Target, a bacterial response regulator: MSDIKIMLIDDDEEGPIRVLSERLEIRDFRKNTAFDSEQVIKMIRDQEPDIMILDLKISGIDGMEVLRRVRMNYPDIRVIIQTAHGNDMDEAEARQLGVFDYLKKPVDVELLAERIRAAARSIRQKDLMAASAFAEAGEHETARTMMKG

Starting design, a 75-residue minibinder: MVMTLEEELEEVIAELEAADSLIGRFREAWMRALAENGGGEDDPEVRAARRFYERALRIYRSIRREERQLRRELQ

Computed backbone of the complex, before any changes:
């Protein structure tokens, strides 16, 4: 997925990320070290990721607050939660906020790769649907114009 | 639900068919805009139609890359 920008917010230094970037052929796979929630929001604004992999349990970061802000202000970002055994309330809220998926650590590399591919396809499907609808609108406008002439 | 690689490939093939149809529709719109504007490639309507065609091509190429990747993993 060379056109897809992926942001990872996780304490894990070199875990599955290198394997994932090579396997998925991702051009803009970026691991980010953040020390608070405001830094994460700034990174999102600056980098404009398409897919965000977020660990809710990073020291110094209120992961659920980051998620709420992302879902409210950046609804097109596909968010995959990857976190240690979290509580049922956080998982329920995350799903109600519309995260793409919620994965409990440890996460199988093949599963994470598949979920990332699915998220990328979801983005493309939205783009294809919008383009198709636009093409149909243009064709209808052309037909109306021809009927006048 | 976790998809197999074969199921993912089937979805990607369906995506390619949709993108291919879109390429054709935007190419026709671009050709129509050229004809209606005396072949003027600098006309704003012609340029806009060309941009939609080119975007559809980029989407198609992106999907083709994923197809090749999935086929390599299935080998």
């Amino acid at each position: 997925m060379s056109d897809i920008k992926i942001m990872l917010i996780d304490d894990d230094e070199e875990g599955p990320i290198r394997v994932l970037s090579e396997r998925l052929e991702i051009r803009d796979f970026r691991k980010n070290t953040a020390f608070d929630s405001e830094q994460v929001i700034k990174m999102i604004r600056d980098q404009e990721p398409d897919i965000m992999i977020l660990d809710l349990k990073i020291s110094g970061i209120d992961g659920m607050e980051v998620l709420r802000r992302v879902r409210m202000n950046y609804p097109d970002i596909r968010v995959i939660i990857q976190t240690a055994h979290g509580n049922d309330m956080d998982e329920a809220e995350a799903r109600q906020l519309g995260v793409f998926d919620y994965l409990k650590k440890p996460v199988d590399v093949e599963l994470l790769a598949e979920r990332i591919r699915a998220a990328a396809r979801s983005i493309r499907q939205k783009d294809l649907m919008a383009a198709s609808a636009f093409a149909e609108a243009g064709e209808h406008e052309t037909a109306r114009t021809m009927m006048k002439g | 639900m976790v998809m197999t690689l074969e199921e993912e490939l089937e979805e990607v093939i369906a995506e390619l068919e949709a993108a291919d149809s879109l390429i054709g529709r935007f190419r026709e719109a671009w050709m129509r805009a050229l004809a209606e504007n005396g072949g003027g490639e600098d006309d704003p309507e012609v340029r806009a139609a060309r941009r939609f065609y080119e975007r559809a091509l980029r989407i198609y190429r992106s999907i083709r890359r994923e197809e090749r990747q999935l086929r390599r993993e299935l080998q």

The site lay mainly on the target's C-terminal helical region, where R117, R121 and R124 formed a basic patch followed by the more hydrophobic L128, A131, F134 and A135. Target D3 and the stretch around R23 lay nearby. The binder met this surface with two helices and a short N-terminal loop. All structures and binding outcomes described here were computed, and none was measured.

Round 1 changed E to R at position 15, in the binder's first helix, and the model indicated greatly impaired binding. E15 had formed a salt bridge with target R124, whereas the variant could not be placed reliably on the target. A positive charge facing the basic patch was probably repelled, and the starting design was retained.

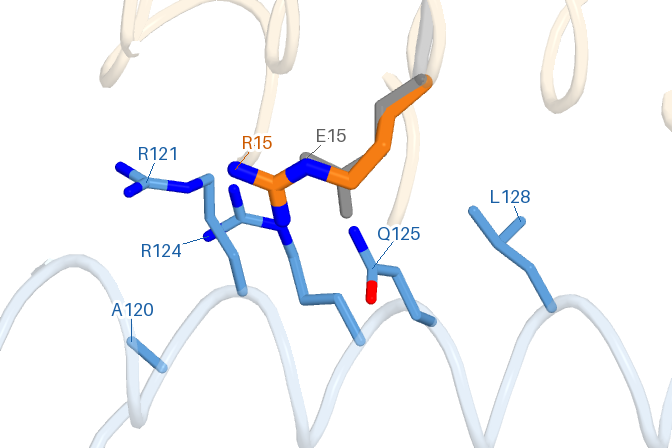
E to R at position 15 is overlaid on the earlier pose near target R121, R124 and L128, with the old side chain gray, the new one orange and target residues blue, as in all close-ups. Here and below, any dashes link polar atoms that lie close in one sampled model; some don't hold up in repeat predictions, and the text doesn't count them.

Round 2 combined M to H at position 1 with E to L at position 73, and predicted binding improved. In the loop, binder M1 had hydrogen-bonded to target R115 through the backbone, which H1 only grazed. In the second helix, E73 had brushed target R23, and L73 brushed R23 and R117. Binder Q69 gained contact with target E25 but lost a hydrogen bond to the L24 backbone. These small shifts did not explain the gain, and neither substitution could be credited alone. Both were carried forward.

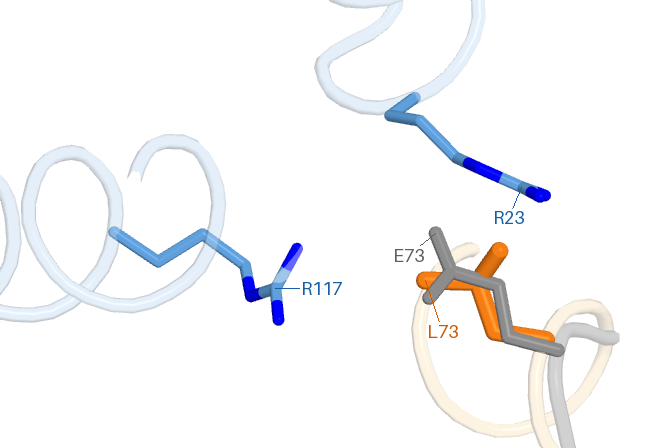
E to L at position 73 is shown with target R23 and R117.

Round 3 paired E to Y at position 8 with L to I at position 22, both in the first helix, and the computed effect on binding was strongly negative. E8 had formed salt bridges with target R117 and R121, while L22 had rested against target L128, A131 and S132. No dependable binding pose emerged. Either the lost charge or the branching of isoleucine near the backbone could have contributed, and the pair was dropped.

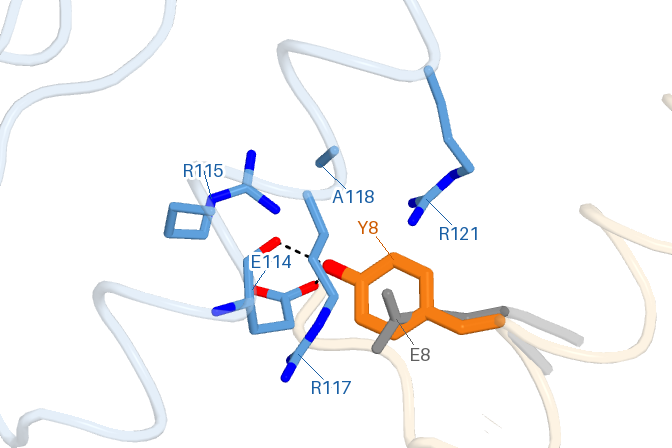
E to Y at position 8 is shown with target E114, R117 and R121.

In round 4, with E to K at position 66, predicted binding came out much weaker than for the best design so far. From the second helix, E66 had paired with target R121 and R124. The lysine variant had no trustworthy placement, probably because reversing the charge turned attraction into repulsion. E66 was kept.

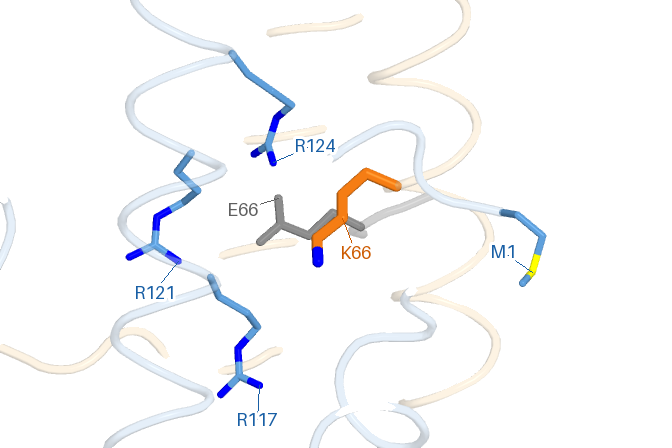
E to K at position 66 is shown with target R117, R121 and R124.

The round 5 binder, carrying E to M at position 15, was predicted to outperform the best design so far. The salt bridge to target R124 gave way to packing against R121, R124, Q125 and L128. Binder E11 and V12 also settled against R121, and V2 against E114, although E66 lost its packing with R121. Arginine has a hydrocarbon stem beneath its charged tip, and flexible, uncharged methionine probably suited these stems and the adjacent leucine. M15 was carried forward.

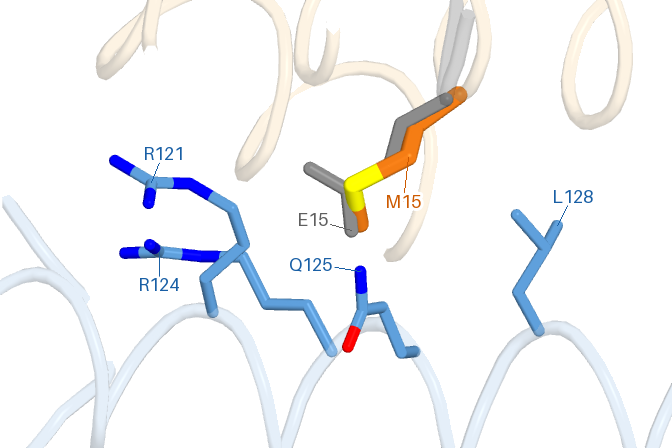
E to M at position 15 is shown with target R121, R124, Q125 and L128.

Round 6 examined M to E at position 3, and modelled binding held. This loop methionine had made only glancing contact with target E114 and R121. The glutamate formed a salt bridge with R121 but also sat near the like charge of E114, so attraction and repulsion may have cancelled. M3 stayed.

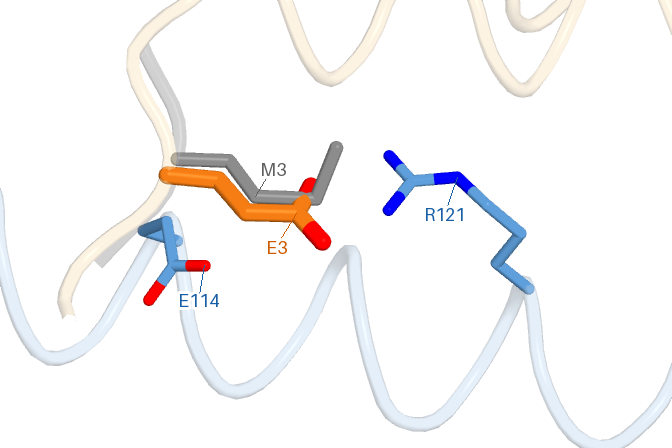
M to E at position 3 is shown with target E114 and R121.

For L to R at position 22, in round 7, the model returned severely impaired binding. L22 had lain against target A131 and S132. The arginine touched L128 and S132 and hydrogen-bonded to S132, but no longer covered A131. The new bond apparently did not compensate for placing a long, charged side chain on a largely nonpolar surface, and L22 remained.

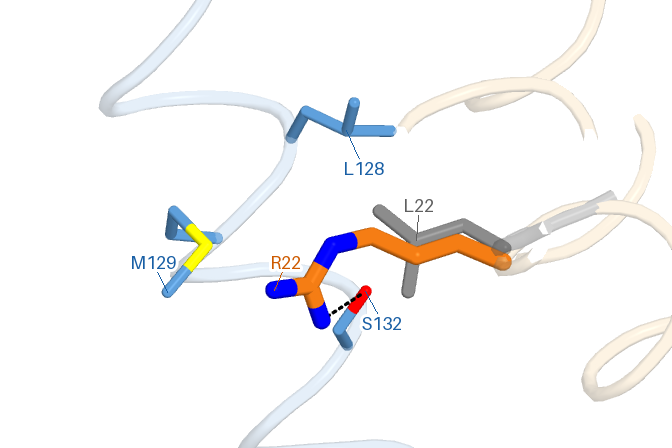
L to R at position 22 is shown near target L128, M129 and S132, with the old binder laid onto the new pose.

Round 8 joined E to D at position 8 with A to P at position 19, and the computed verdict was much worse binding. E8 had engaged target R117 and R121, and A19, also in the first helix, had just reached L128. The model could not settle on a pose. Aspartate keeps the charge with a shorter reach, and proline disrupts helices, but their effects could not be separated. Neither was adopted.

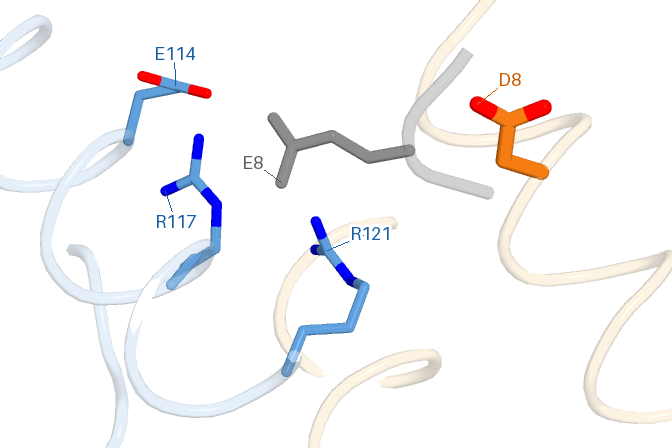
E to D at position 8 is overlaid on the earlier pose near target E114, R117 and R121.

In round 9, the predicted effect of V to A at position 2 was neutral. The loop valine had nestled against target L111 and E114, which the smaller alanine scarcely reached. Contacts of binder L22 with S132 and Q69 with E25 also lapsed. This packing appeared dispensable, though V2 was retained.

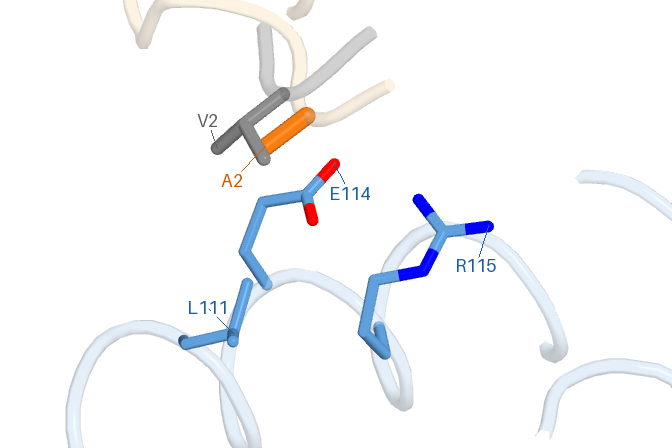
V to A at position 2 is shown with target L111, E114 and R115.

With E to L at position 66, in round 10, modelled binding fell far below that of the best design so far. Leucine lay against target A120 and R121, but the salt bridges to R121 and R124 were gone, as was the packing of binder E11 against R121. Together with the lysine result, this suggested that the negative charge itself mattered. E66 was again kept.

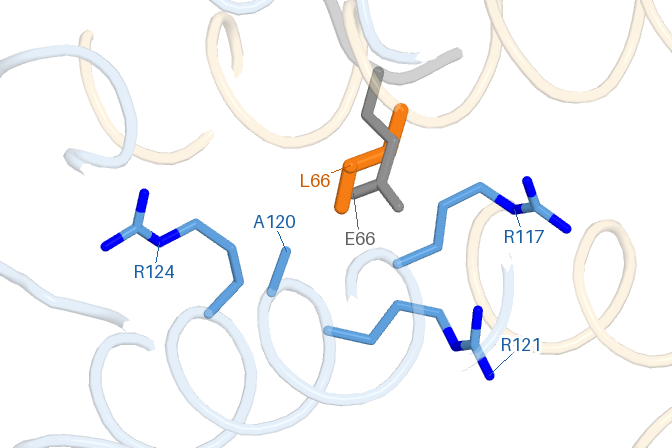
E to L at position 66 is shown with target A120, R121 and R124.

The round 11 binder, carrying A to V at position 19 and S to T at position 62, was predicted to fall well short of the best design so far. A19 had sat at the edge of target L128, and S62, in the second helix, had hydrogen-bonded to R124. No reliable complex was obtained. Both substitutions added branched bulk near the backbone, which may have crowded the interface or strained the helices, but neither could be blamed individually. Both were discarded.

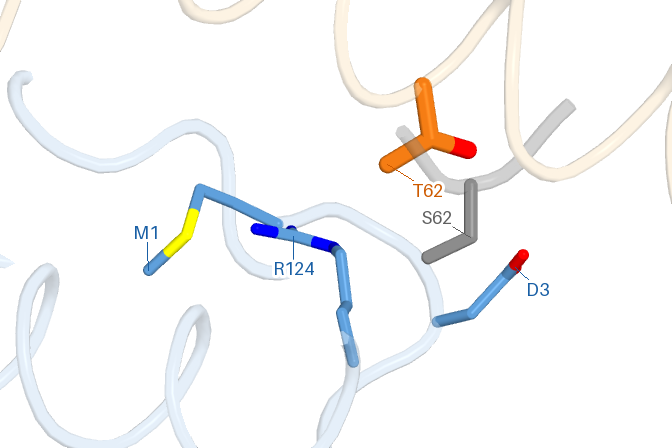
S to T at position 62 is shown with target M1, D3 and R124.

Round 12 concerned A to L at position 19, and computed binding worsened sharply. Leucine made fuller contact with target L128 than alanine had, but binder E11 and V12 lost their packing against R121, and I59 lost its packing against D127. The larger side chain may have levered the binder out of its seat, consistent with the proline- and valine-containing variants. A19 was retained.

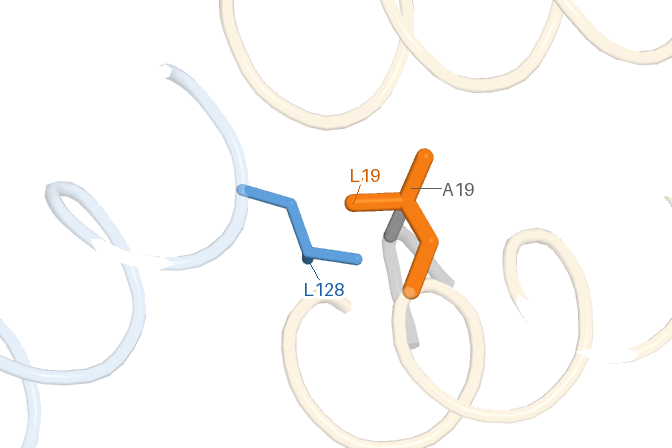
A to L at position 19 is shown with target L128.

In round 13, the model reported heavily impaired binding for L to F at position 22. Phenylalanine preserved the contacts with target A131 and S132 and added L128, so the contacts did not account for the loss. Alongside the arginine result, this suggested that the size and shape of leucine mattered as well as its hydrophobicity. L22 stayed.

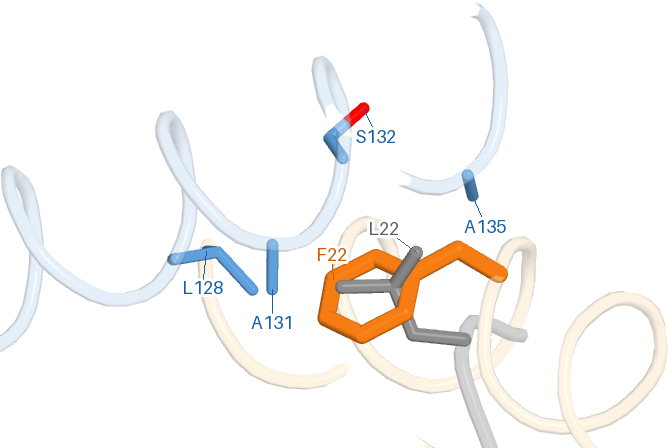
L to F at position 22 is shown with target L128, A131, S132 and A135.

Round 14 tested E to Y at position 8 alone, and predicted binding was far worse. Tyrosine lay against target R117 and R121 and hydrogen-bonded to the R117 backbone, but could not replace the glutamate's salt bridges. Binder E66 also lost its bridge to R121, while V12 and M15 lost packing against R121 and R124, respectively. E8, which was kept, therefore seemed to anchor the surrounding contacts. This substitution could by itself have explained the decline in round 3, leaving isoleucine at position 22 unresolved.

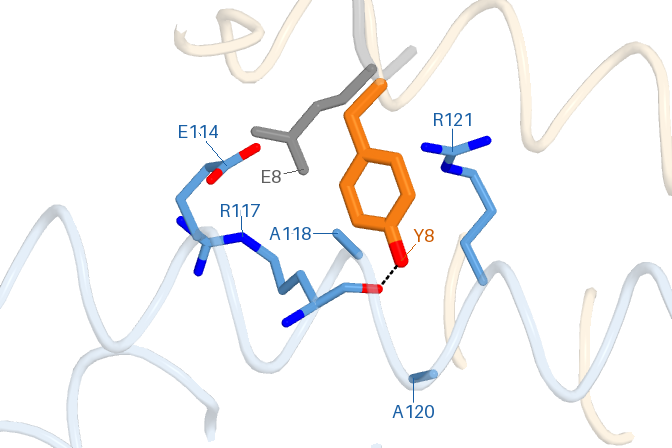
E to Y at position 8 is shown with target E114, R117 and R121.

In round 15, the computed effect of R to A at position 72 was neutral. R72, near the end of the second helix, had formed a salt bridge with target E25, whereas alanine made no persistent contact. A peripheral ion pair exposed to water often contributes little, which may have applied here. The best design so far kept R72.

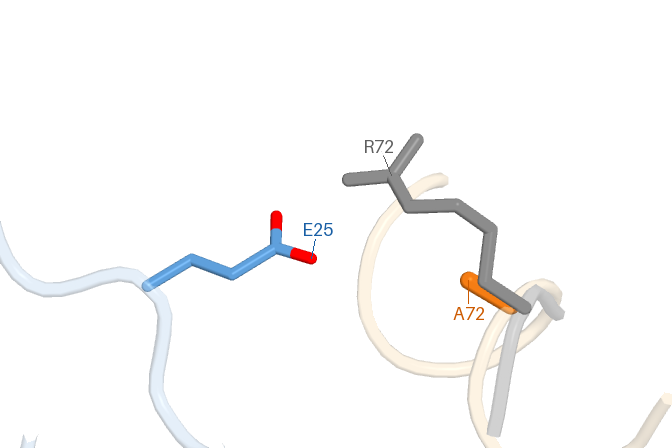
R to A at position 72 is shown with target E25.

With M to I at position 15, in round 16, predicted binding came out much weaker than for the best design so far. Isoleucine still touched target R121 and Q125 but missed R124 and L128. Binder A19 came against L128, and binder R25 lost a salt bridge with target E139. The shorter, branched side chain apparently could not span the surface that methionine covered, so M15 remained.

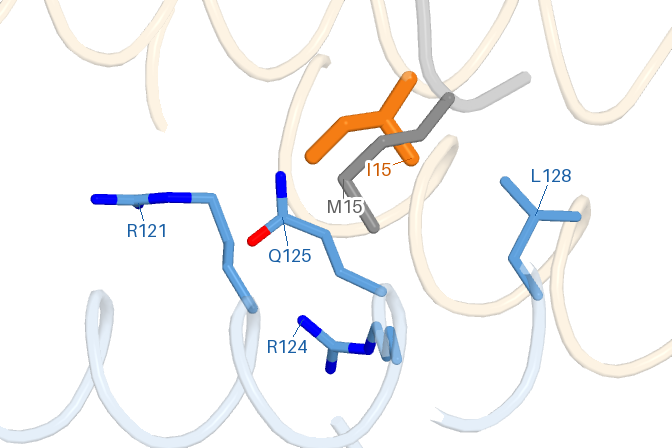
M to I at position 15 is shown with target R121, R124, Q125 and L128.

The round 17 binder, carrying R to A at position 68, was predicted to bind better than the best design so far. Neither residue at this second-helix position made lasting contact with the target, although binder S62 gained a hydrogen bond to target D3. The benefit was presumably indirect, perhaps from less positive charge near a basic site or from alanine's preference for helices. A68 was carried forward.

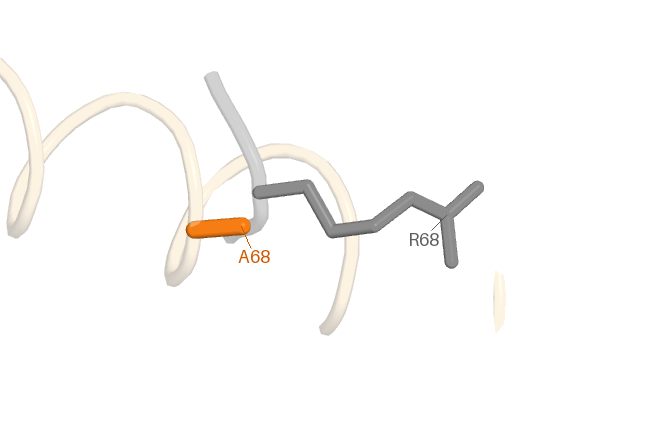
R to A at position 68 is shown, with no target residue close enough to be drawn.

The best design overall, predicted to bind far better than the start and with a confidently modelled interface, carried H1, M15, A68 and L73: HVMTLEEELEEVIAMLEAADSLIGRFREAWMRALAENGGGEDDPEVRAARRFYERALRIYRSIRREEAQLRRLLQ

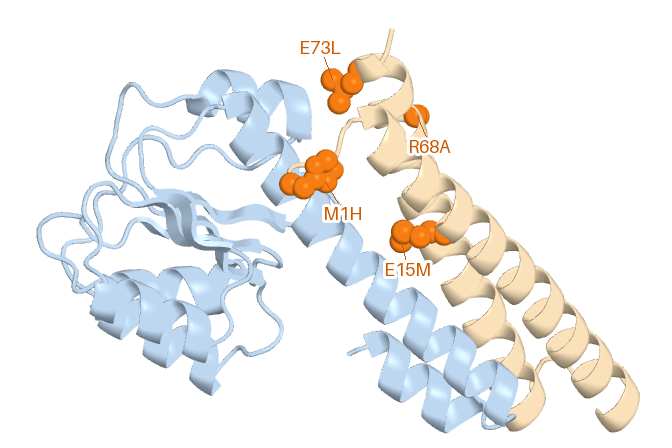
The final complex is shown with the target pale blue, the binder pale orange and the side chains that differ from the start as orange spheres.

The predictions favored a binder that met the target's arginines with both charge and packing. Glutamates at binder positions 8 and 66 paired with target R117, R121 and R124, while a long, flexible, nonpolar methionine at position 15 spanned R121 to L128. Beside them, the models preferred a small alanine at position 19 and leucine at position 22, against target A131 and S132. Binder S62 hydrogen-bonded to target D3 and R124, and F26, F52 and I59 covered target A135, F134 and L128, respectively, although none of these was tested alone. Positions 2, 3 and 72 tolerated the substitutions tried, and alanine was preferred to arginine at position 68. The predictions disfavored positive charge at positions 15, 22 and 66, loss of the acids at 8 and 66, isoleucine in place of methionine at 15, and added bulk at 19 or 22, even where it created new contacts.